Interviewer: The target is a response regulator transcription factor from unclassified Candidatus Saccharibacteria, possibly just one domain of it. Its sequence is: MRISIIEDDQLISQMYRMKLESEGYDVDIADNGMNGIEMVTQTKPDLIILDYSLPDIDGSAVLREVRRNGSAKTTPVIVLTNMDSEEVAKELSKWNIYDYIVKVDLTPREVIARIKQALADHAKTTDKH

The starting design is a 63-residue minibinder: PPNDEDIRMVAAFLREMIADLKSGKKSERLKEKIKEFIELVKKNGAEDSEEVRELIKILEALI

Modelled complex:
């Protein structure tokens, strides 16, 4: 399975790459929103980890584009961000996110568990057919 | 430089790596990746945190 990480902080993106690769996932990383959209379009990941605070455009713009252009219409999205805002979480939920995680609320191991659960839940929706 | 929230997540990650190494989850590939991550932590100034510095020392002794 392939996971896209859209995160501008190298420490955060690399630590999640290390954990996810150790679990057997293929990982692609983009360090800004526009490159993130291109990466999702090209790689068609099974899950997207998305930061809201990106240097060029915000995560809501990224999410809207990948849902709208069909590259990730039903792909589970986990928002992982320092932005603790109910208003932002509500905005992103309009575009069908699996979860909104404020970085301080979960350990990296707990975030990995959420990712695995999201993939398992998504597989159930495709296997029912 | 990383903010306080990112530093806390980095520290939690380092503690998890230490626990994995102590539990016997060791490979040359894992050790190599940990060395690369330690260099990235130093490059990004995350060692301003005393906790991160101490965790790195522990990790270096294990690899």
């Amino acid at each position: 399975m392939r996971i896209s990480i859209i995160e501008d902080d190298q420490l955060i993106s690399q630590m999640y790459r290390m954990k996810l690769e150790s679990e057997g996932y293929d990982v692609d990383i983009a360090d800004n929103g526009m490159n993130g959209i291109e990466m999702v379009t090209q790689t068609k990941p099974d899950l997207i980890i998305l930061d809201y605070s990106l240097p060029d455009i915000d995560g809501s713009a990224v999410l809207r584009e990948v849902r709208r252009n069909g590259s990730a219409k039903t792909t589970p999205v986990i928002v992982l961000t320092n932005m603790d805002s109910e208003e932002v979480a509500k905005e992103l939920s309009k575009w069908n996110i699996y979860d909104y995680i404020v970085k301080v609320d979960l350990t990296p191991r707990e975030v990995i568990a959420r990712i695995k659960q999201a993939l398992a839940d998504h597989a159930k929706t495709t296997d029912k057919h | 430089p990383p903010n306080d929230e990112d530093i806390r997540m980095v520290a939690a990650f380092l503690r998890e790596m230490i626990a994995d190494l102590k539990s016997g989850k060791k490979s040359e590939r894992l050790k190599e990746k940990i060395k690369e991550f330690i260099e990235l932590v130093k490059k990004n100034g995350a060692e301003d945190s005393e906790e991160v510095r101490e965790l790195i020392k522990i990790l270096e002794a294990l690899i």

What does the site look like?

Designer: Target residues L11, I12, M15, M18, V104 and P108 form a mostly helical, nonpolar surface, bordered by polar residues such as D9, Q10, N82, K19, K103 and R109. Two binder helices lie against it. Every structure and every effect on binding here comes from computation, not experiment.

Interviewer: What does the binder mutation E16→N do?

Designer: E16, on the first helix, forms a salt bridge with target K19, lies against P108 and R109, and hydrogen-bonds to the R109 backbone. Predicted affinity falls sharply. The variant has no reliable placement, probably because asparagine lacks both glutamate's charge and its reach.

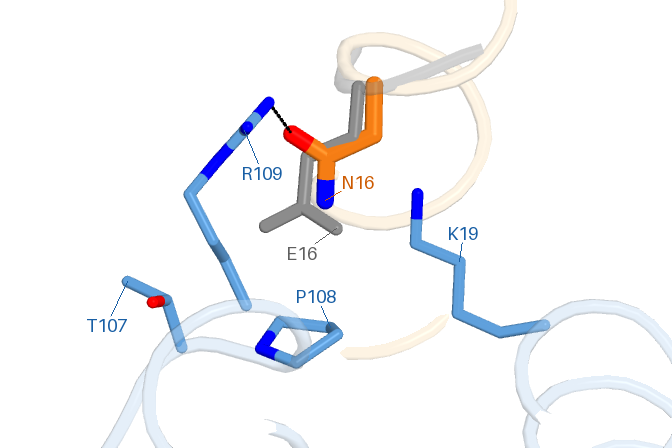
E16→N near target K19, T107, P108 and R109, with the old side chain gray, the new one orange and target residues blue. These views use one predicted model apiece and draw its polar contacts as dashes; some don't hold up in repeat predictions, and the text doesn't count them.

Interviewer: And N3→S together with V10→I?

Designer: N3, in a loop, grazes target N82, while V10, on the first helix, rests on target L11. Predicted affinity hardly moves. Both replacements keep the same contacts, and the starting design stays.

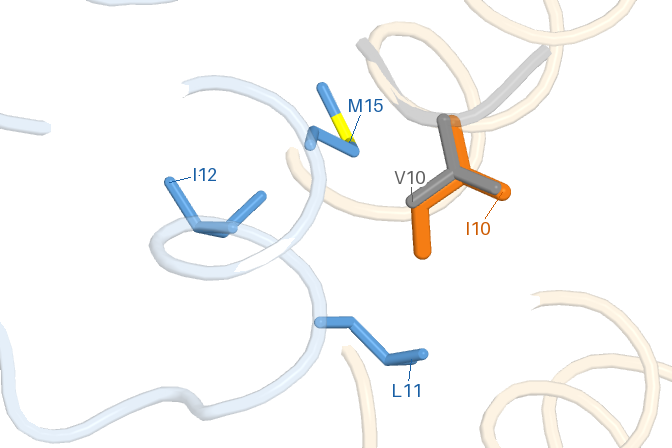
V10→I beside target L11, I12 and M15.

Interviewer: What about E16→D with L40→Q?

Designer: E16 holds target K19 and R109; L40, on the second helix, meets target Q10, L11 and Q14. This variant is much less likely to bind, by the model, and finds no convincing arrangement. Aspartate may be too short or glutamine too polar; the effects can't be separated.

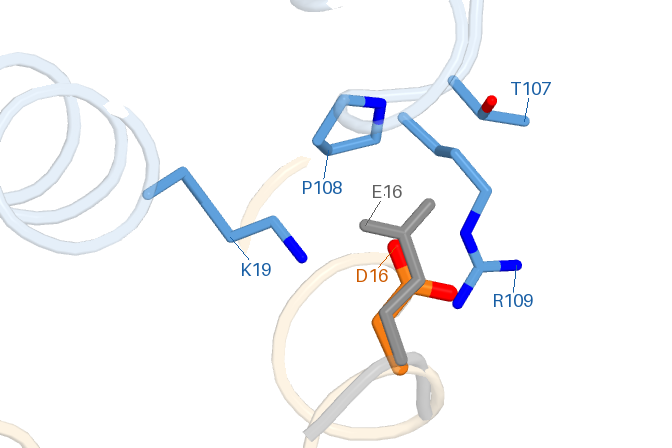
E16→D beside target K19, T107, P108 and R109.

Interviewer: How does E16→W fare?

Designer: It replaces the glutamate paired with target K19, and is predicted to weaken binding. Tryptophan still covers K19, P108 and R109 and reaches target I112, but the salt bridge and backbone hydrogen bond vanish. Binder D6 also loses its bonds to target N82 and K103. Extra packing apparently can't make up for these.

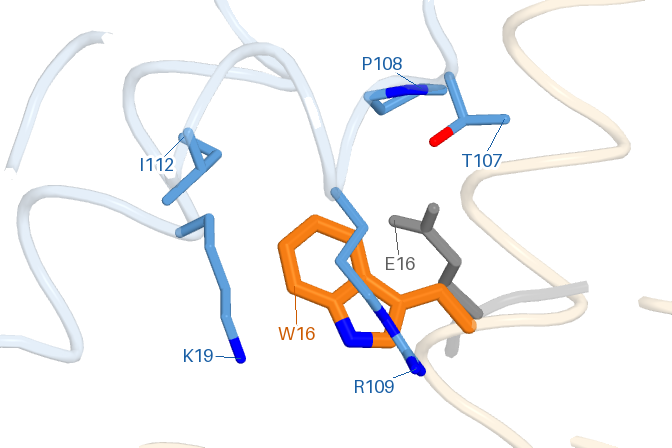
E16→W among target K19, T107, P108, R109 and I112.

Interviewer: What happens with F37→L?

Designer: F37, on the second helix, spans target L11, Q14, M15 and M18. The variant underperforms in silico. Leucine reaches only the methionines, which suggests that covering this patch takes a broad ring.

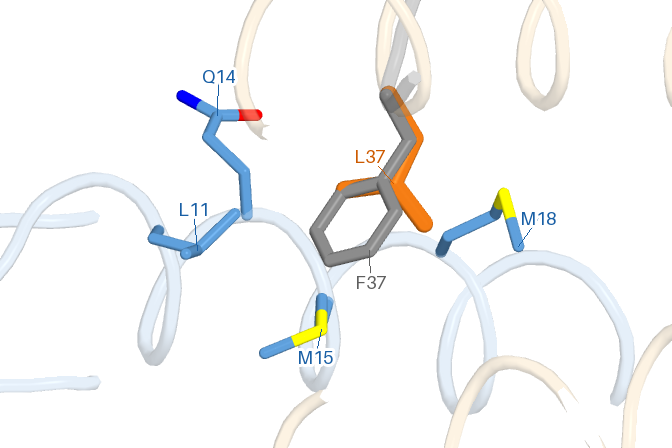
F37→L facing target L11, Q14, M15 and M18.

Interviewer: And M9→A?

Designer: M9, on the first helix, sits against target I12, M15, Y16, K103 and P108. Predicted affinity rises, making this the best design so far. Alanine only brushes I12, M15 and P108, but binder E16 gains a hydrogen bond to target T107. Perhaps removing bulk lets the helix settle more favorably.

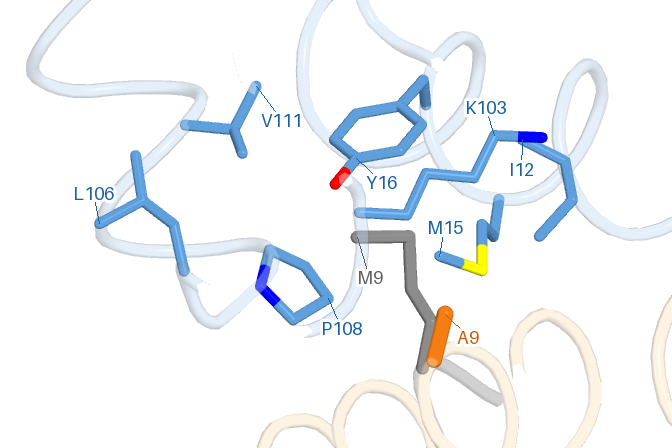
M9→A near target I12, M15, Y16, K103 and P108.

Interviewer: With A9 in place, what do E5→Q and N44→K do?

Designer: E5, on the first helix, contacts target N82 and V104; N44, on the second, touches target L11. The pair is predicted to strengthen binding, and both are kept. Q5 retains its contacts, while K44 still touches L11 and adds packing and a hydrogen bond with target Q10. That bond may help, as may shedding a negative charge, but neither mutation can be credited alone.

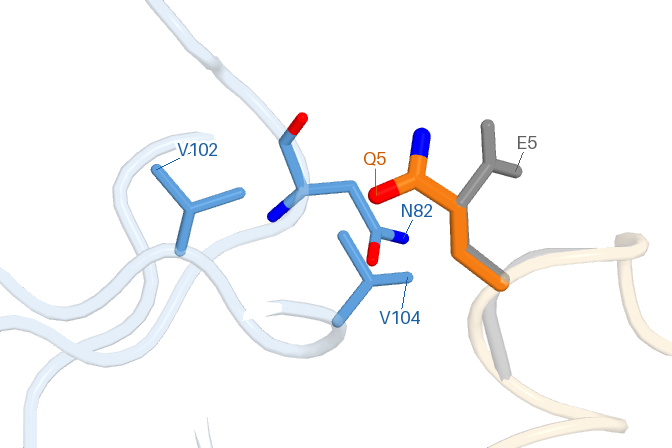
E5→Q beside target N82, V102 and V104.

Interviewer: What about A46→V?

Designer: This loop alanine makes only faint contact with target L11. The variant is less likely to bind than the best design so far, by the model. Valine does press against L11, but binder K44 loses its hydrogen bond to target Q10, so the added bulk may disturb this edge.

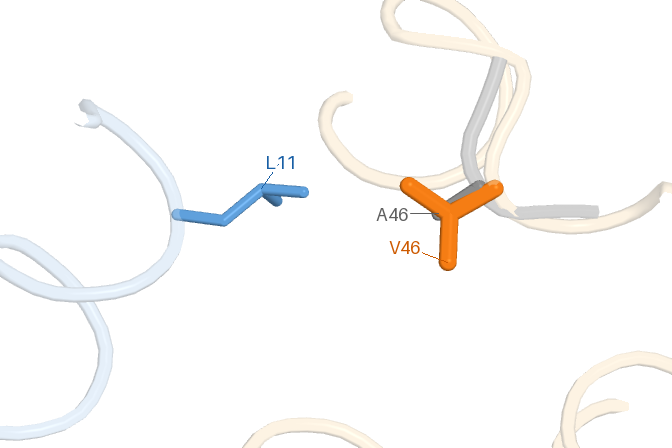
A46→V next to target L11.

Interviewer: How about E16→L?

Designer: E16 now bonds to target T107 as well as K19 and the R109 backbone. The mutation is predicted to weaken binding severely, and no dependable complex emerges. Leucine's side chain can form neither salt bridges nor hydrogen bonds, which probably explains it.

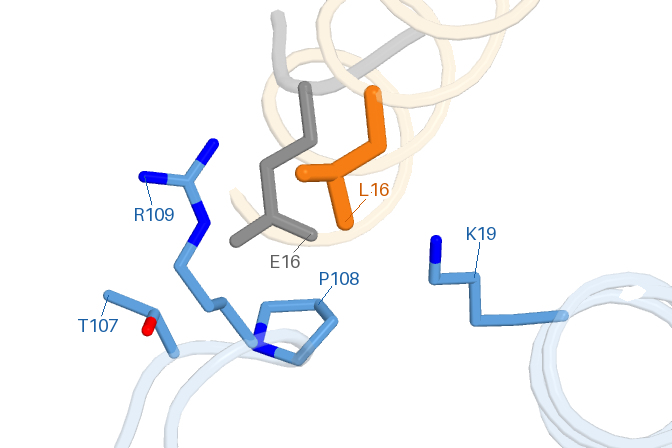
E16→L beside target K19, T107, P108 and R109.

Interviewer: And L40→I?

Designer: L40 lies against target Q10, L11 and Q14. Predicted affinity drops steeply. Isoleucine touches the same residues, though binder K44 loses its bond to Q10. Branching near the backbone may suit this helix poorly, but the contacts don't explain so large a fall.

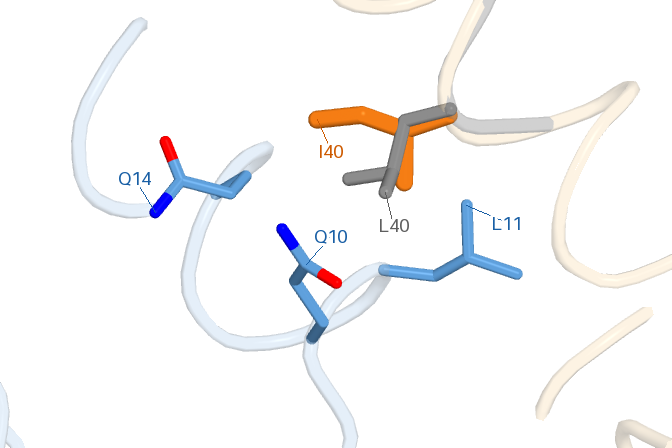
L40→I facing target Q10, L11 and Q14.

Interviewer: What comes of V10→I with F37→Y?

Designer: V10 touches target L11, and F37 covers L11, Q14, M15 and M18. The variant performs about the same in silico, so neither mutation is kept. Binder I10 adds contact with target I12, and Y37 hydrogen-bonds to the L11 backbone. Both preserve the original packing, which may be what counts.

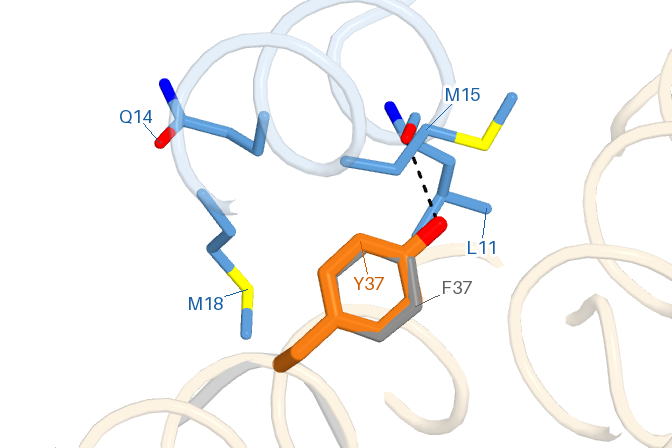
F37→Y against target L11, Q14, M15 and M18.

Interviewer: What does D6→Q do?

Designer: D6, on the first helix, touches target I12, hydrogen-bonds to N82 and forms a salt bridge with K103, but sits close to the negatively charged D9. The model makes this variant less likely to bind. Glutamine hydrogen-bonds to D9 yet loses the other partners, presumably because it is too long to fit among them.

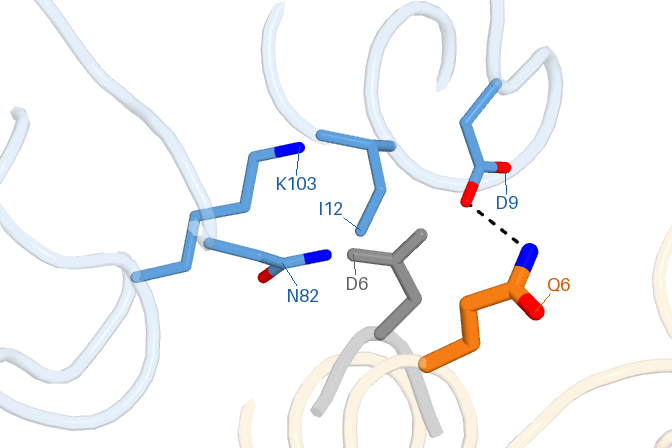
D6→Q among target D9, I12, N82 and K103.

Interviewer: And D6→N?

Designer: It replaces the same aspartate, between target D9, I12, N82 and K103. This variant outperforms the best design so far in silico and takes its place. Asparagine hydrogen-bonds to D9, N82 and K103 and still touches I12. It likely relieves the charge repulsion while keeping aspartate's fit.

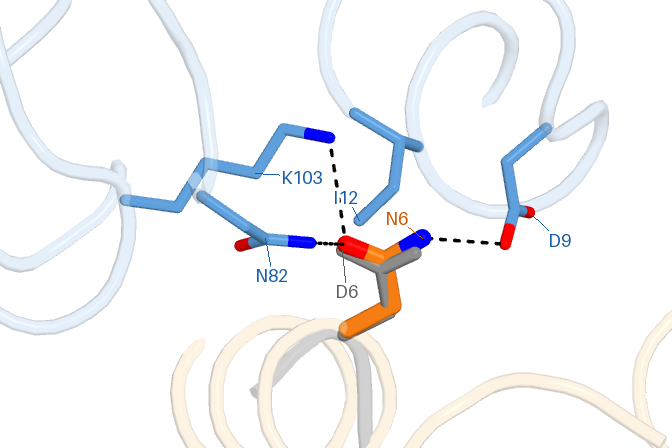
D6→N among target D9, I12, N82 and K103.

Interviewer: Building on N6, what about F13→I?

Designer: F13, on the first helix, lies across target M15, M18 and K19. Predicted affinity falls a long way. Isoleucine misses M18, binder E16 loses its K19 packing and T107 bond, and binder F37 slips off target Q14. The ring seems to help position its neighbors too.

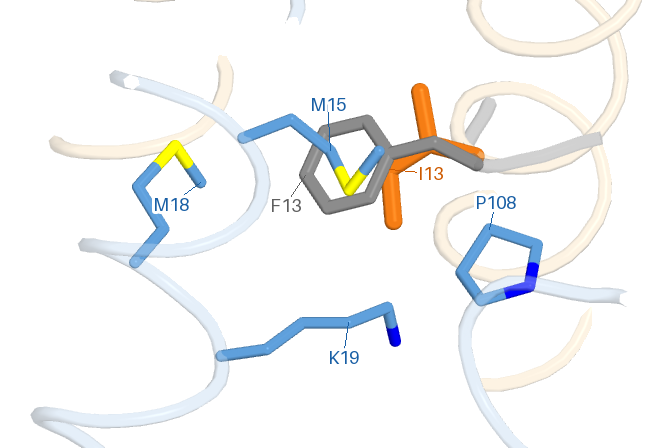
F13→I near target M15, M18, K19 and P108.

Interviewer: What does F37→Y do by itself?

Designer: F37 still covers target L11, Q14, M15 and M18. Predicted affinity is essentially unchanged, and phenylalanine stays. Tyrosine keeps those contacts and again bonds to the L11 backbone, while binder E16 loses its packing against target K19. Either ring appears to serve.

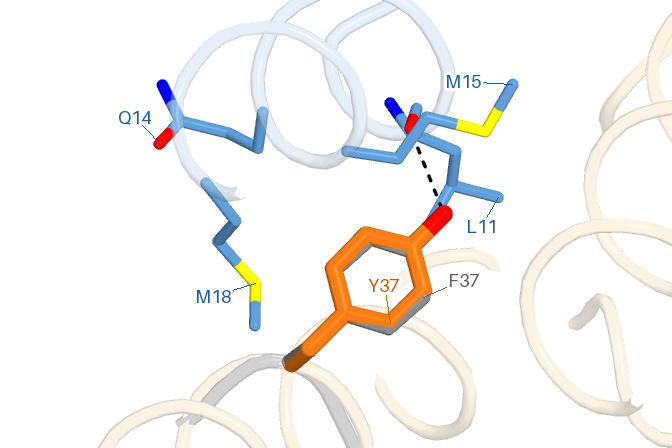
F37→Y beside target L11, Q14, M15 and M18.

Interviewer: And F13→E with E16→W?

Designer: F13 covers target M15, M18 and K19; E16 engages K19, T107, P108 and R109. The variant badly underperforms in silico, with no credible placement. E16→W alone cost less in the starting design, so putting a charge against the methionines plausibly adds harm, though F13→E isn't seen separately.

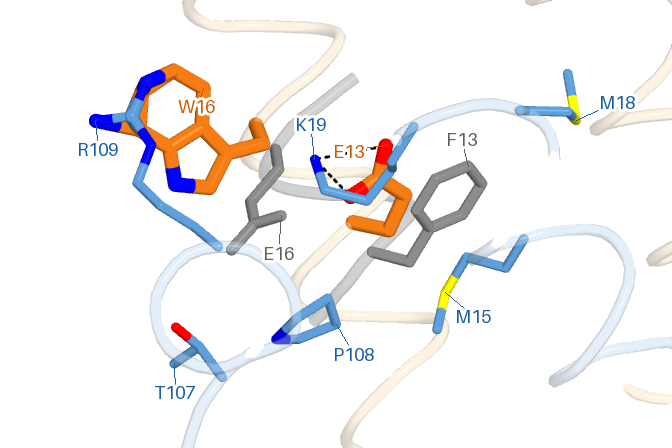
F13→E and E16→W near target M15, M18, K19, T107, P108 and R109.

Interviewer: What about L40→V?

Designer: L40 rests on target Q10, L11 and Q14. The mutation is predicted to weaken binding. Valine misses Q14, and binder K44 again loses its bond to Q10. Like isoleucine, valine branches near the backbone, which may shift this helix, though the contacts leave unclear why isoleucine costs more.

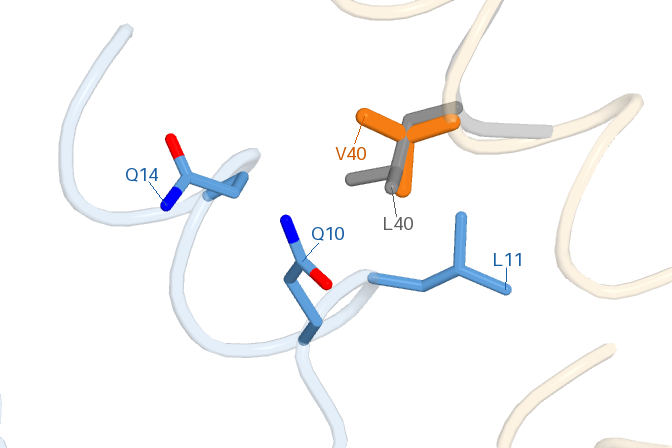
L40→V facing target Q10, L11 and Q14.

Interviewer: Which design is best overall?

Designer: The one carrying E5→Q, D6→N, M9→A and N44→K. The model places it confidently and finds it far more likely to bind than the start. Its sequence is: PPNDQNIRAVAAFLREMIADLKSGKKSERLKEKIKEFIELVKKKGAEDSEEVRELIKILEALI

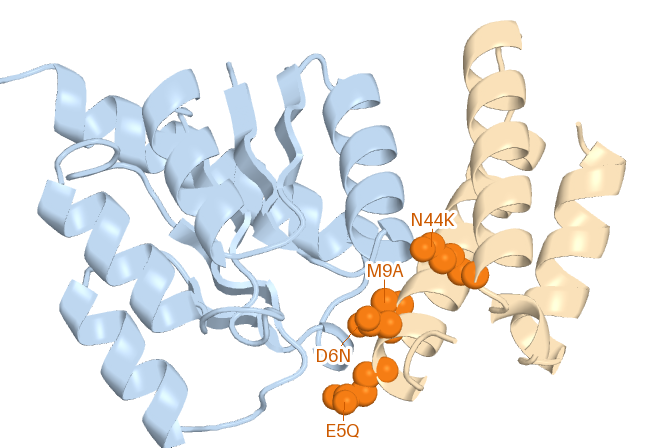
The final complex, with the target pale blue, the binder pale orange and side chains that differ from the start as orange spheres.

Interviewer: So what does this target want from a binder?

Designer: The predictions favor aromatic rings over target M15 and M18: phenylalanine at binder position 13, and phenylalanine or tyrosine at 37. They favor glutamate at 16, with the reach and charge to engage target K19, T107 and the R109 backbone, and leucine at 40 against target Q10, L11 and Q14. Position 6 does best with a short, neutral amide between target D9, N82 and K103, and position 9 with alanine rather than methionine. Binder Q5 and K44 are favored as a pair.

The predictions argue against replacing E16, trading either ring for a smaller aliphatic side chain, putting isoleucine or valine at 40, lengthening the side chain at 6, or adding bulk at 46. More contact alone doesn't ensure higher predicted affinity, especially when a hydrogen bond is lost in exchange.